Supplementary Note: Sequence changes in a nanobody modelled against a DUF3022 domain-containing protein

The target is a DUF3022 domain-containing protein from Xanthomonadaceae, and the binder is a single-domain antibody (VHH).

Target sequence: MAQLANIGSAYQEALKALGEQVARAYREECSEFTVAAGLIQGNTLIAITVTFNHTGAECWVPLDLGGQPWTDERRCQIEDDARRILGARLLVEHEVAALVATRMEEVLNGYR

Starting nanobody sequence: EVQLVESGGGLVQAGGSLRLSCVASGITLSNNRLAWYRQPPGNERDWVATILESLTNYADSVKGRFTVSRDNAKNTLYLQMNSLEPEDTATYYCWDKDNKIWGQGTLVTVSS

Co-folded model of the target and the binder:
């Protein structure tokens, strides 16, 4: 219970951090991207990566495996979760950017 | 004196296979972030695949057909290309992301 809760918190923080990186990079990349998860550092860490399909630019975060087995099911679940959270994050980022742009135009036009 | 040298390109019929090699000298490829890129005639370089230890990631256009791998004993990066299509025609480059070194490229031509 504590181990699972602990892993869950770190997992959510990792996905949030990945979302922040991707949101920043997407402004310049403006392209489709591919999500992949796999083991690194002698099979002790999970890397959750986003690669922009045109340039190959990468965003990624580590996640401690925490003594849990690495399985195809776990890999697929992590990749699906990342895609879902990144999709939601980029949708929000797009809406916020559009709102900010409209607000800036209103402010500047208000001074005219 | 550091260089990456690609080989294995050539003319192949659609549906065929090729295996590209990228041999490094002056550096060790183990544990480096390595990638394949391709540049179709008259176009920009596009990302194809990345490998870091056991983590691999592929552009959607090649997923399921191409496999990236590494042989650390031979200091060599490979790209196995199956089910080749005319749109795979390009000069293929290997890239060591950590040392920021490009290979010279090897031309792959897929005829219909």
């Amino acid at each position: 219970m504590a181990q699972l809760a602990n892993i869950g918190s770190a997992y959510q923080e990792a996905l949030k951090a990945l979302g922040e990186q991707v949101a920043r990079a997407y402004r310049e990349e403006c392209s489709e991207f591919t999500v992949a998860a796999g083991l690194i550092q002698g099979n002790t860490l999970i890397a959750i990566t986003v690669t922009f399909n045109h340039t190959g630019a990468e965003c990624w975060v580590p996640l401690d495996l925490g003594g849990q087995p690495w399985t195809d099911e776990r890999r697929c679940q992590i990749e699906d979760d990342a895609r879902r959270i990144l999709g939601a994050r980029l949708l929000v980022e797009h809406e916020v950017a559009a709102l900010v742009a409209t607000r800036m135009e209103e402010v500047l036009n208000g001074y005219r | 004196e550091v260089q990456l040298v690609e080989s294995g390109g050539g003319l192949v019929q659609a549906g065929g296979s090729l295996r590209l090699s990228c041999v490094a000298s002056g550096i060790t490829l183990s544990n480096n972030r390595l990638a394949w890129y391709r540049q179709p005639p008259g176009n920009e370089r596009d990302w194809v695949a990345t490998i870091l230890e056991s983590l691999t990631n592929y552009a959607d256009s090649v997923k399921g057909r191409f496999t990236v791998s590494r042989d650390n004993a031979k200091n060599t990066l490979y790209l196995q290309m199956n089910s080749l299509e005319p749109e795979d025609t390009a000069t293929y480059y290997c890239w060591d992301k950590d040392n920021k070194i490009w290979g010279q490229g090897t031309l792959v031509t897929v005829s219909s």

Residues are numbered sequentially along each chain, not by an antibody scheme. The structures and the binding effects described here are plausible, but all are computed and none is measured, so whether any design really binds is unknown.

The modelled site lies on target strands and the loops between them. It offers small residues (T34, A36, A37, G38, A47, T49, T51), a hydrophobic patch at L39 and I40, an acidic residue, E58, and exposed backbone in the loops. In the starting design, CDR2 does most of the work. Binder L52 packs on I40, and L55 sits against A37, G38, A47 and T49. E53 hydrogen-bonds to the backbone of Q41 and G42, S54 to that of L39, and N57 to that of T34. R33 in CDR1 and K97 in CDR3 both form salt bridges with E58. Framework residues Y37, D46 and W47 add contacts around H54, T55 and G56, while binder D60 lies close to target E32, which has the same charge.

1. The first design carries one swap in CDR2, N57→S. In the starting design, N57 hydrogen-bonds to the backbone of T34 and to T51, and packs on T34 and A36. By the score, the new design is far superior to the start, and it becomes the current lead. Yet S57 only grazes T34, A36 and T51, so the contacts do not explain the gain.

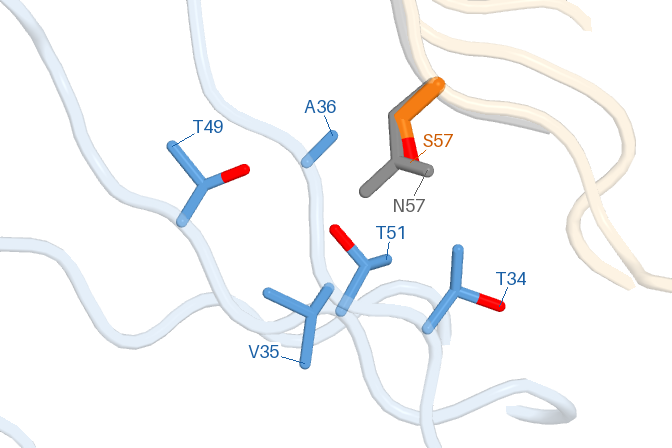
N57→S, with the old side chain in gray, the new one in orange and target residues, including T34, A36 and T51, in blue. Throughout, dashed lines are the polar contacts of just the one model drawn; the text counts only contacts that most of the models share.

2. The next design joins two CDR2 swaps, S54→A/S57→D. S54 hydrogen-bonds to the backbone of L39, and S57 lightly touches T34, A36 and T51. The pair is much less likely to bind, by the model, and the current lead stays. The prediction settles on no reliable pose, so no new contacts can be read. Alanine lacks serine's polar group and aspartate adds a charge; either change may contribute.

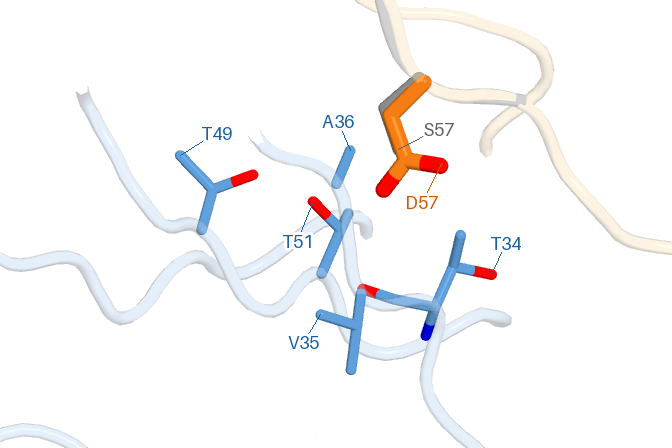
S57→D laid onto the earlier design's pose, near target T34, A36 and T51.

3. This design combines S54→D/L55→V. S54 again supplies the hydrogen bond to the backbone of L39, while L55 packs on A37, G38, A47 and T49. The design scores far below the current lead, which is kept. Its binding pose is too uncertain to interpret. Valine is smaller than leucine and may fill the site less well, but the charge introduced at 54 could matter as much.

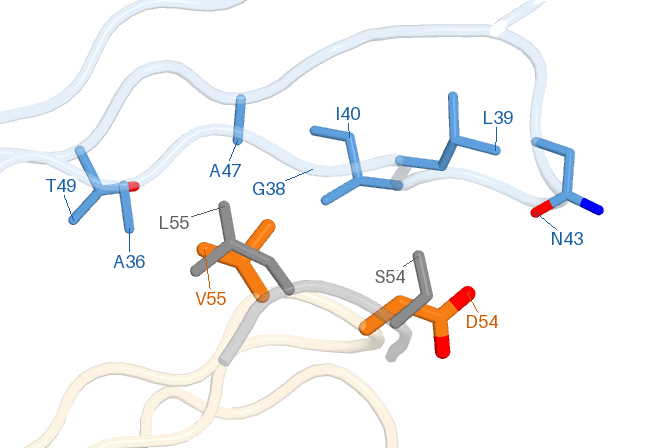
S54→D and L55→V near target L39, N43, A47 and T49.

4. A single CDR1 swap follows, R33→Y. In the current lead, R33 makes only light contact with E58 and W60. The design is predicted to bind far worse, so the lead is unchanged. No trustworthy placement emerges for Y33. A likely factor is the loss of a positive charge near the acidic E58.

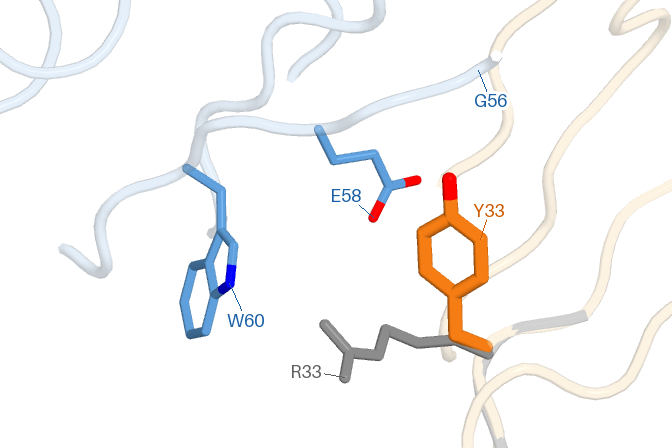
R33→Y laid onto the earlier design's pose, near target G56, E58 and W60.

5. Here the only swap is L52→E, in CDR2, where the leucine packs on the target's I40. The swap is predicted to weaken binding severely, and the current lead remains in place. The model gives no dependable pose for E52. A negative charge probably suits this spot poorly, with hydrophobic I40 beside it and acidic E58 in the neighborhood.

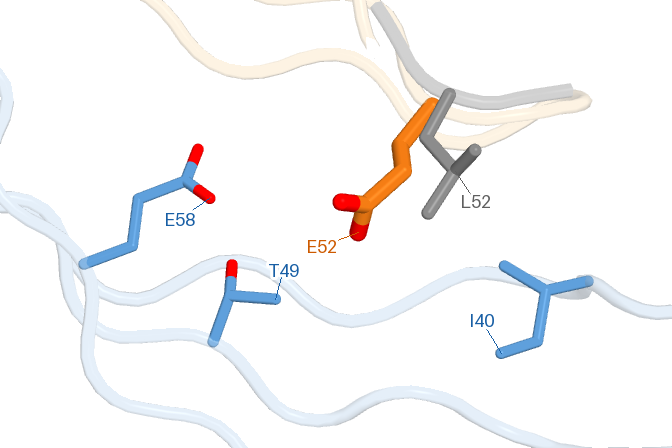
L52→E laid onto the earlier design's pose, near target I40, T49 and E58.

6. Two peripheral swaps come together, T56→I in CDR2 and K100→D in CDR3. T56 brushes A36, and K100 has no lasting contact with the target. The design scores level with the current lead and does not replace it. I56 still only brushes A36, and D100 remains without a steady partner. Both positions probably sit too far out to matter much, though two small opposing effects could also cancel.

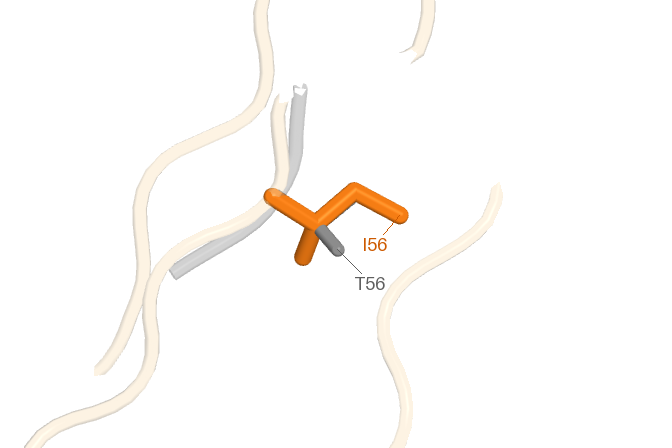
T56→I, with no target residue close enough to be drawn.

7. The next pair is S54→N/Y58→R, both in CDR2. S54 hydrogen-bonds to the backbone of L39, and Y58 uses its own backbone to hydrogen-bond to T34. The design is inferior to the current lead by the score, and is set aside. R58 keeps the backbone bond to T34, but N54 now hydrogen-bonds to N43 instead of L39. Losing the L39 bond may account for the drop, although this pair alone cannot show it.

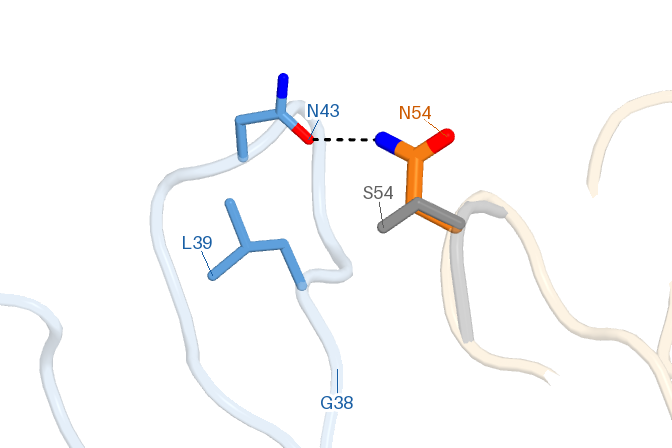
S54→N near target G38, L39 and N43.

8. This design pairs L52→R in CDR2 with K97→R in CDR3. L52 packs on I40, and K97 forms a salt bridge with E58. The pair is predicted to bind better than the current lead and takes its place. R52 packs on both I40 and W60. R97 keeps the salt bridge, packs on E58 and adds a hydrogen bond to the backbone of G56. The added positive charge near E58 may help, but the two swaps cannot be credited separately.

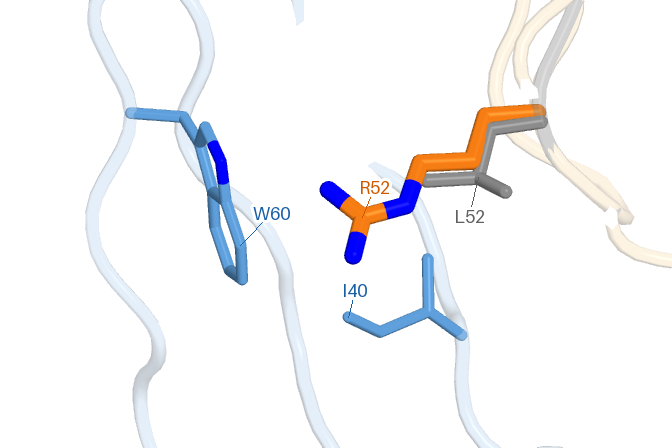
L52→R near target I40 and W60.

9. Two CDR2 swaps, E53→K/S57→P, are now made in the new lead. E53 packs on I40 and hydrogen-bonds to the backbone of Q41 and G42; S57 makes slight contact with T34, A36 and T51. By the model, this design is much less likely to bind, and the current lead stands. No pose is firm enough to show replacement contacts. Lysine reverses the charge of E53, which may cost the loop contacts, while the share due to proline is unknown.

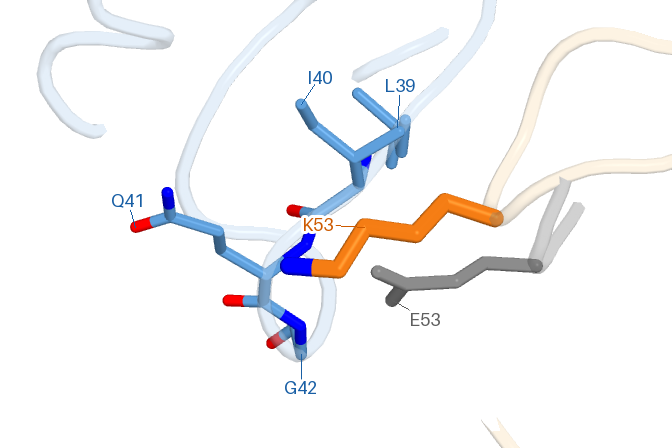
E53→K laid onto the earlier design's pose, near target L39, I40, Q41 and G42.

10. The next design carries S54→D/S57→N, the second swap restoring the starting residue. S54 hydrogen-bonds to the backbone of L39, while S57 has only light contacts. The score falls far below that of the current lead, which is retained. N57 recovers its hydrogen bonds to T51 and the backbone of T34, and its packing on T34 and A36, but D54 only skims L39. A hydrogen bond between binder E44 and target H54 also disappears. The recovered contacts evidently do not rescue the pair, and the charge at 54 may be part of the reason.

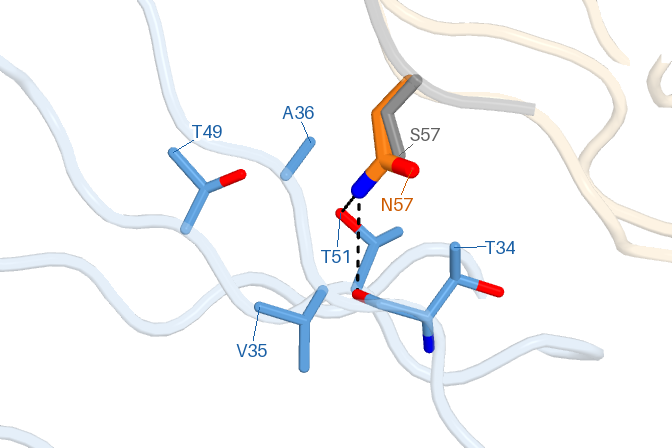
S57→N near target T34, A36, T49 and T51.

11. In this design the swaps are R52→D/Y58→F. R52 packs on I40 and W60, and Y58 lightly touches T34. The pair is predicted to weaken binding greatly, leaving the current lead as it was. The model finds no convincing pose. Aspartate is shorter than arginine and opposite in charge, a plausible cause, but the effect of Y58→F is not separated from it.

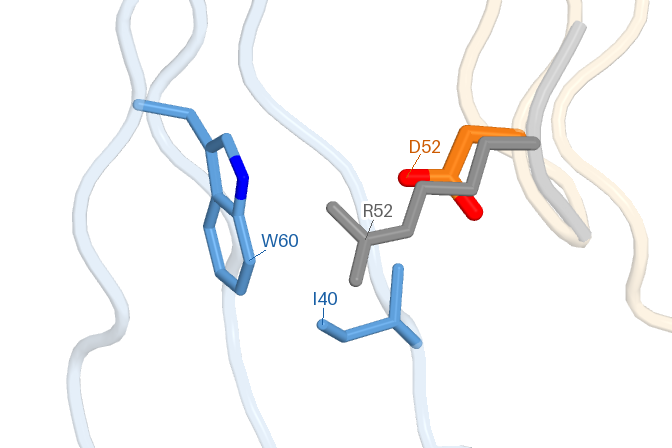
R52→D laid onto the earlier design's pose, near target I40 and W60.

12. Two larger side chains enter CDR2 with S54→W/T56→R. The residues they replace are S54, bonded to the backbone of L39, and T56, which has marginal contact with A36. The design is far inferior by the score, and the current lead is kept. Its pose is not resolved with confidence. The bulk of tryptophan may be hard to fit where serine sits, though arginine at 56 could also contribute.

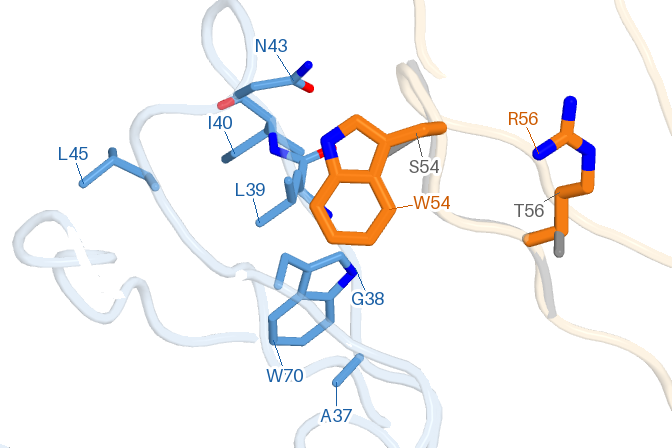
S54→W and T56→R laid onto the earlier design's pose, near target G38, L39, N43 and W70.

13. Y58→R returns, this time alone. Y58 has only slight contact with T34 in the current lead. The design is neither more nor less likely to bind, by the model, and the lead does not change. R58 forms a hydrogen bond to T34 through its backbone. That bond does not depend on the type of side chain, which may be why the swap matters little.

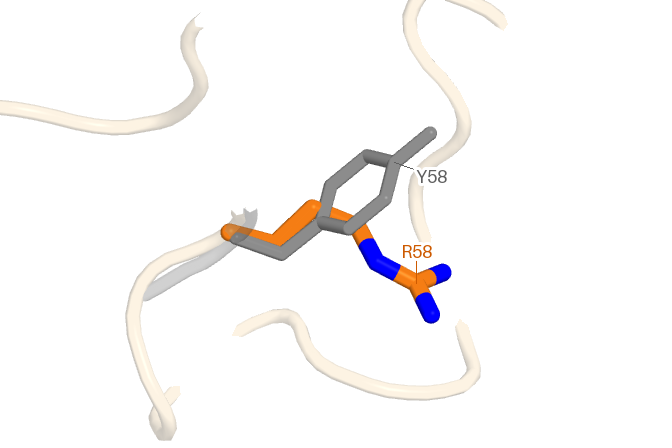
Y58→R, with no target residue close enough to be drawn.

14. S54→Y/L55→V changes two neighboring CDR2 residues. S54 holds the backbone of L39, and L55 packs on A37, G38 and A47. Binding is predicted to be far worse, so the current lead survives. Without a reliable pose, the new contacts are unknown. Tyrosine is much larger than serine and valine smaller than leucine; either mismatch in size may be to blame.

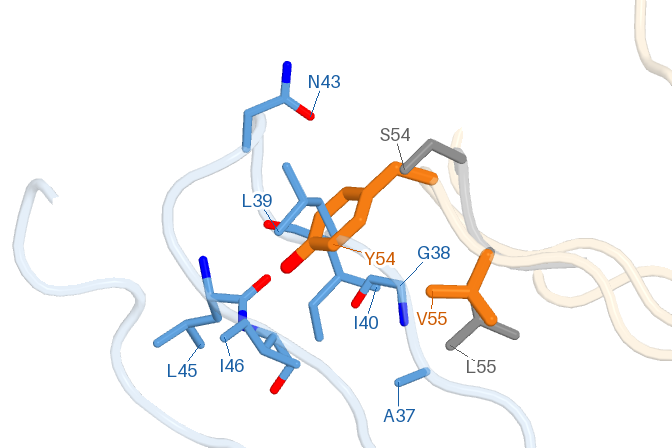
S54→Y and L55→V laid onto the earlier design's pose, near target A37, G38, L39 and N43.

15. L55→F/S57→R enlarges two CDR2 side chains. L55 packs on A37, G38 and A47, and S57 lightly meets T34, A36 and T51. The design scores far below the current lead and is not carried forward. The prediction offers no stable picture of the interface. Phenylalanine may be too bulky for the space leucine fills, but the arginine is an equally open explanation.

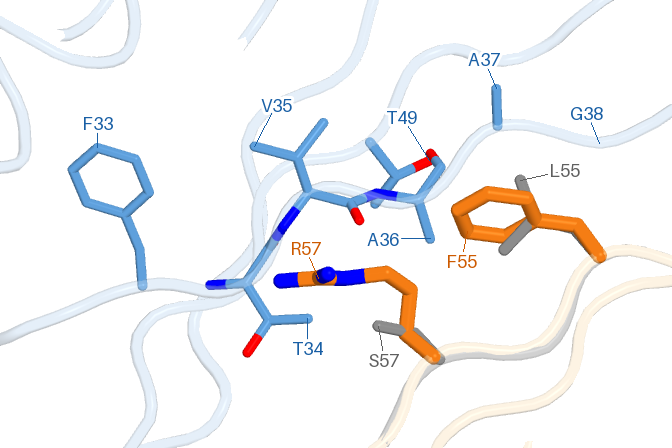
L55→F and S57→R laid onto the earlier design's pose, near target T34, A36, A37 and G38.

16. One swap in CDR2 and one in CDR3 make up E53→S/R97→Y. E53 packs on I40 and hydrogen-bonds to the backbone of Q41 and G42. R97 hydrogen-bonds to the backbone of G56, packs on E58 and forms a salt bridge with it. The design is predicted to bind far worse, and the current lead holds. No confident arrangement replaces these contacts. Tyrosine cannot supply arginine's positive charge to E58, a probable but not isolated cause.

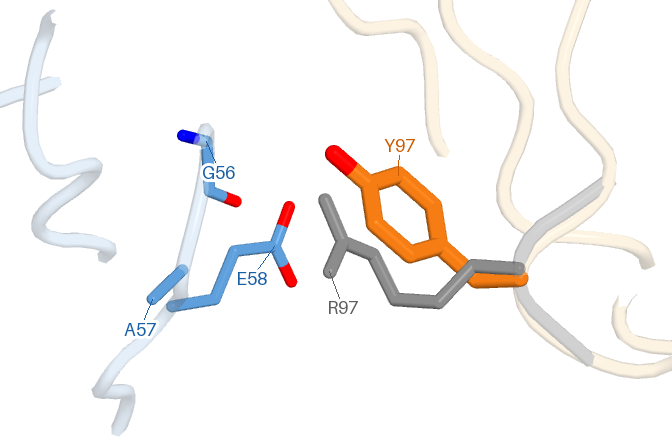
R97→Y laid onto the earlier design's pose, near target G56, A57 and E58.

17. This design pairs R33→N in CDR1 with A59→I at the end of CDR2. R33 forms a salt bridge with E58, and A59 barely reaches T34. The pair is superior to the current lead by the score and replaces it. N33 hydrogen-bonds to E58, and I59 packs on N53. Elsewhere, Y37 gains packing on G56, L55 gains packing on A36, and S54 forms a backbone-to-backbone hydrogen bond with L39, while the bond between E44 and H54 is lost. The larger hydrophobic side chain at 59 may help, but the pair does not show which swap matters more.

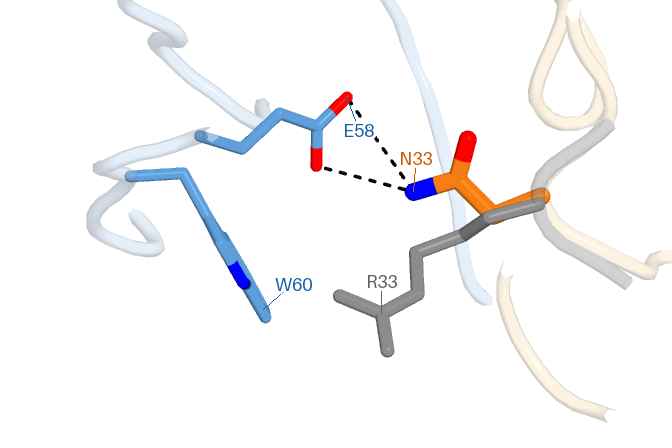
R33→N near target E58 and W60.

The best design overall is therefore the last one, which carries R33→N, L52→R, N57→S, A59→I and K97→R. It is predicted to bind far better than the start, with a confident modelled interface.

Final nanobody sequence: EVQLVESGGGLVQAGGSLRLSCVASGITLSNNNLAWYRQPPGNERDWVATIRESLTSYIDSVKGRFTVSRDNAKNTLYLQMNSLEPEDTATYYCWDRDNKIWGQGTLVTVSS

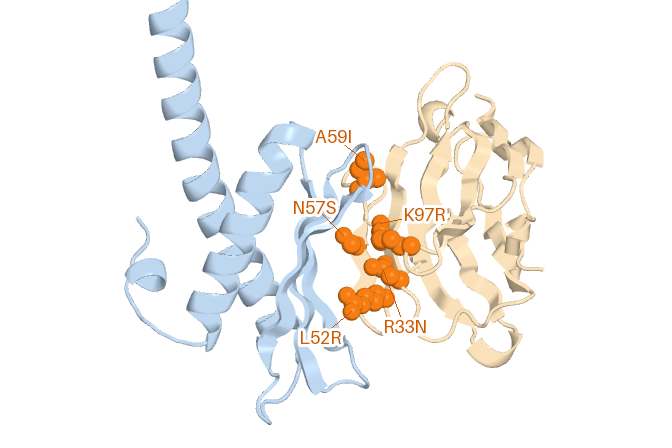
The whole final complex, with the target in pale blue, the binder in pale orange and the side chains that differ from the start as orange spheres.

What this target wants from a binder, as far as the predictions show, is a closely matched CDR2 flanked by polar or positively charged partners for E58. At 54, they favor serine: alanine, aspartate, asparagine, tryptophan and tyrosine all appear in losing designs, though always beside a second swap. At 55, leucine suits the small residues A36, A37, G38 and A47, and designs with valine or phenylalanine lose, again in company. Glutamate at 53 is best kept for its bonds to the loop backbone, since the pairs containing lysine or serine there do poorly.

Position 52 accepts leucine or arginine beside I40, with arginine part of a winning pair. Acidic residues are best avoided: glutamate fails alone and aspartate fails in a pair. Serine at 57 is clearly favored over asparagine when tested alone, despite making fewer contacts, a warning against judging a design by its contacts alone.

Facing E58, position 97 favors a positive charge, with arginine in the better design and tyrosine in a losing one. At 33, arginine and asparagine both appear in leads, whereas tyrosine fails alone. Isoleucine at 59 is promising but untested by itself. Position 58 tolerates arginine, and the joint change at 56 and 100 is neutral, so the predictions favor spending effort elsewhere. Framework residues Y37 and W47 also carry contacts throughout, but no swap tests them.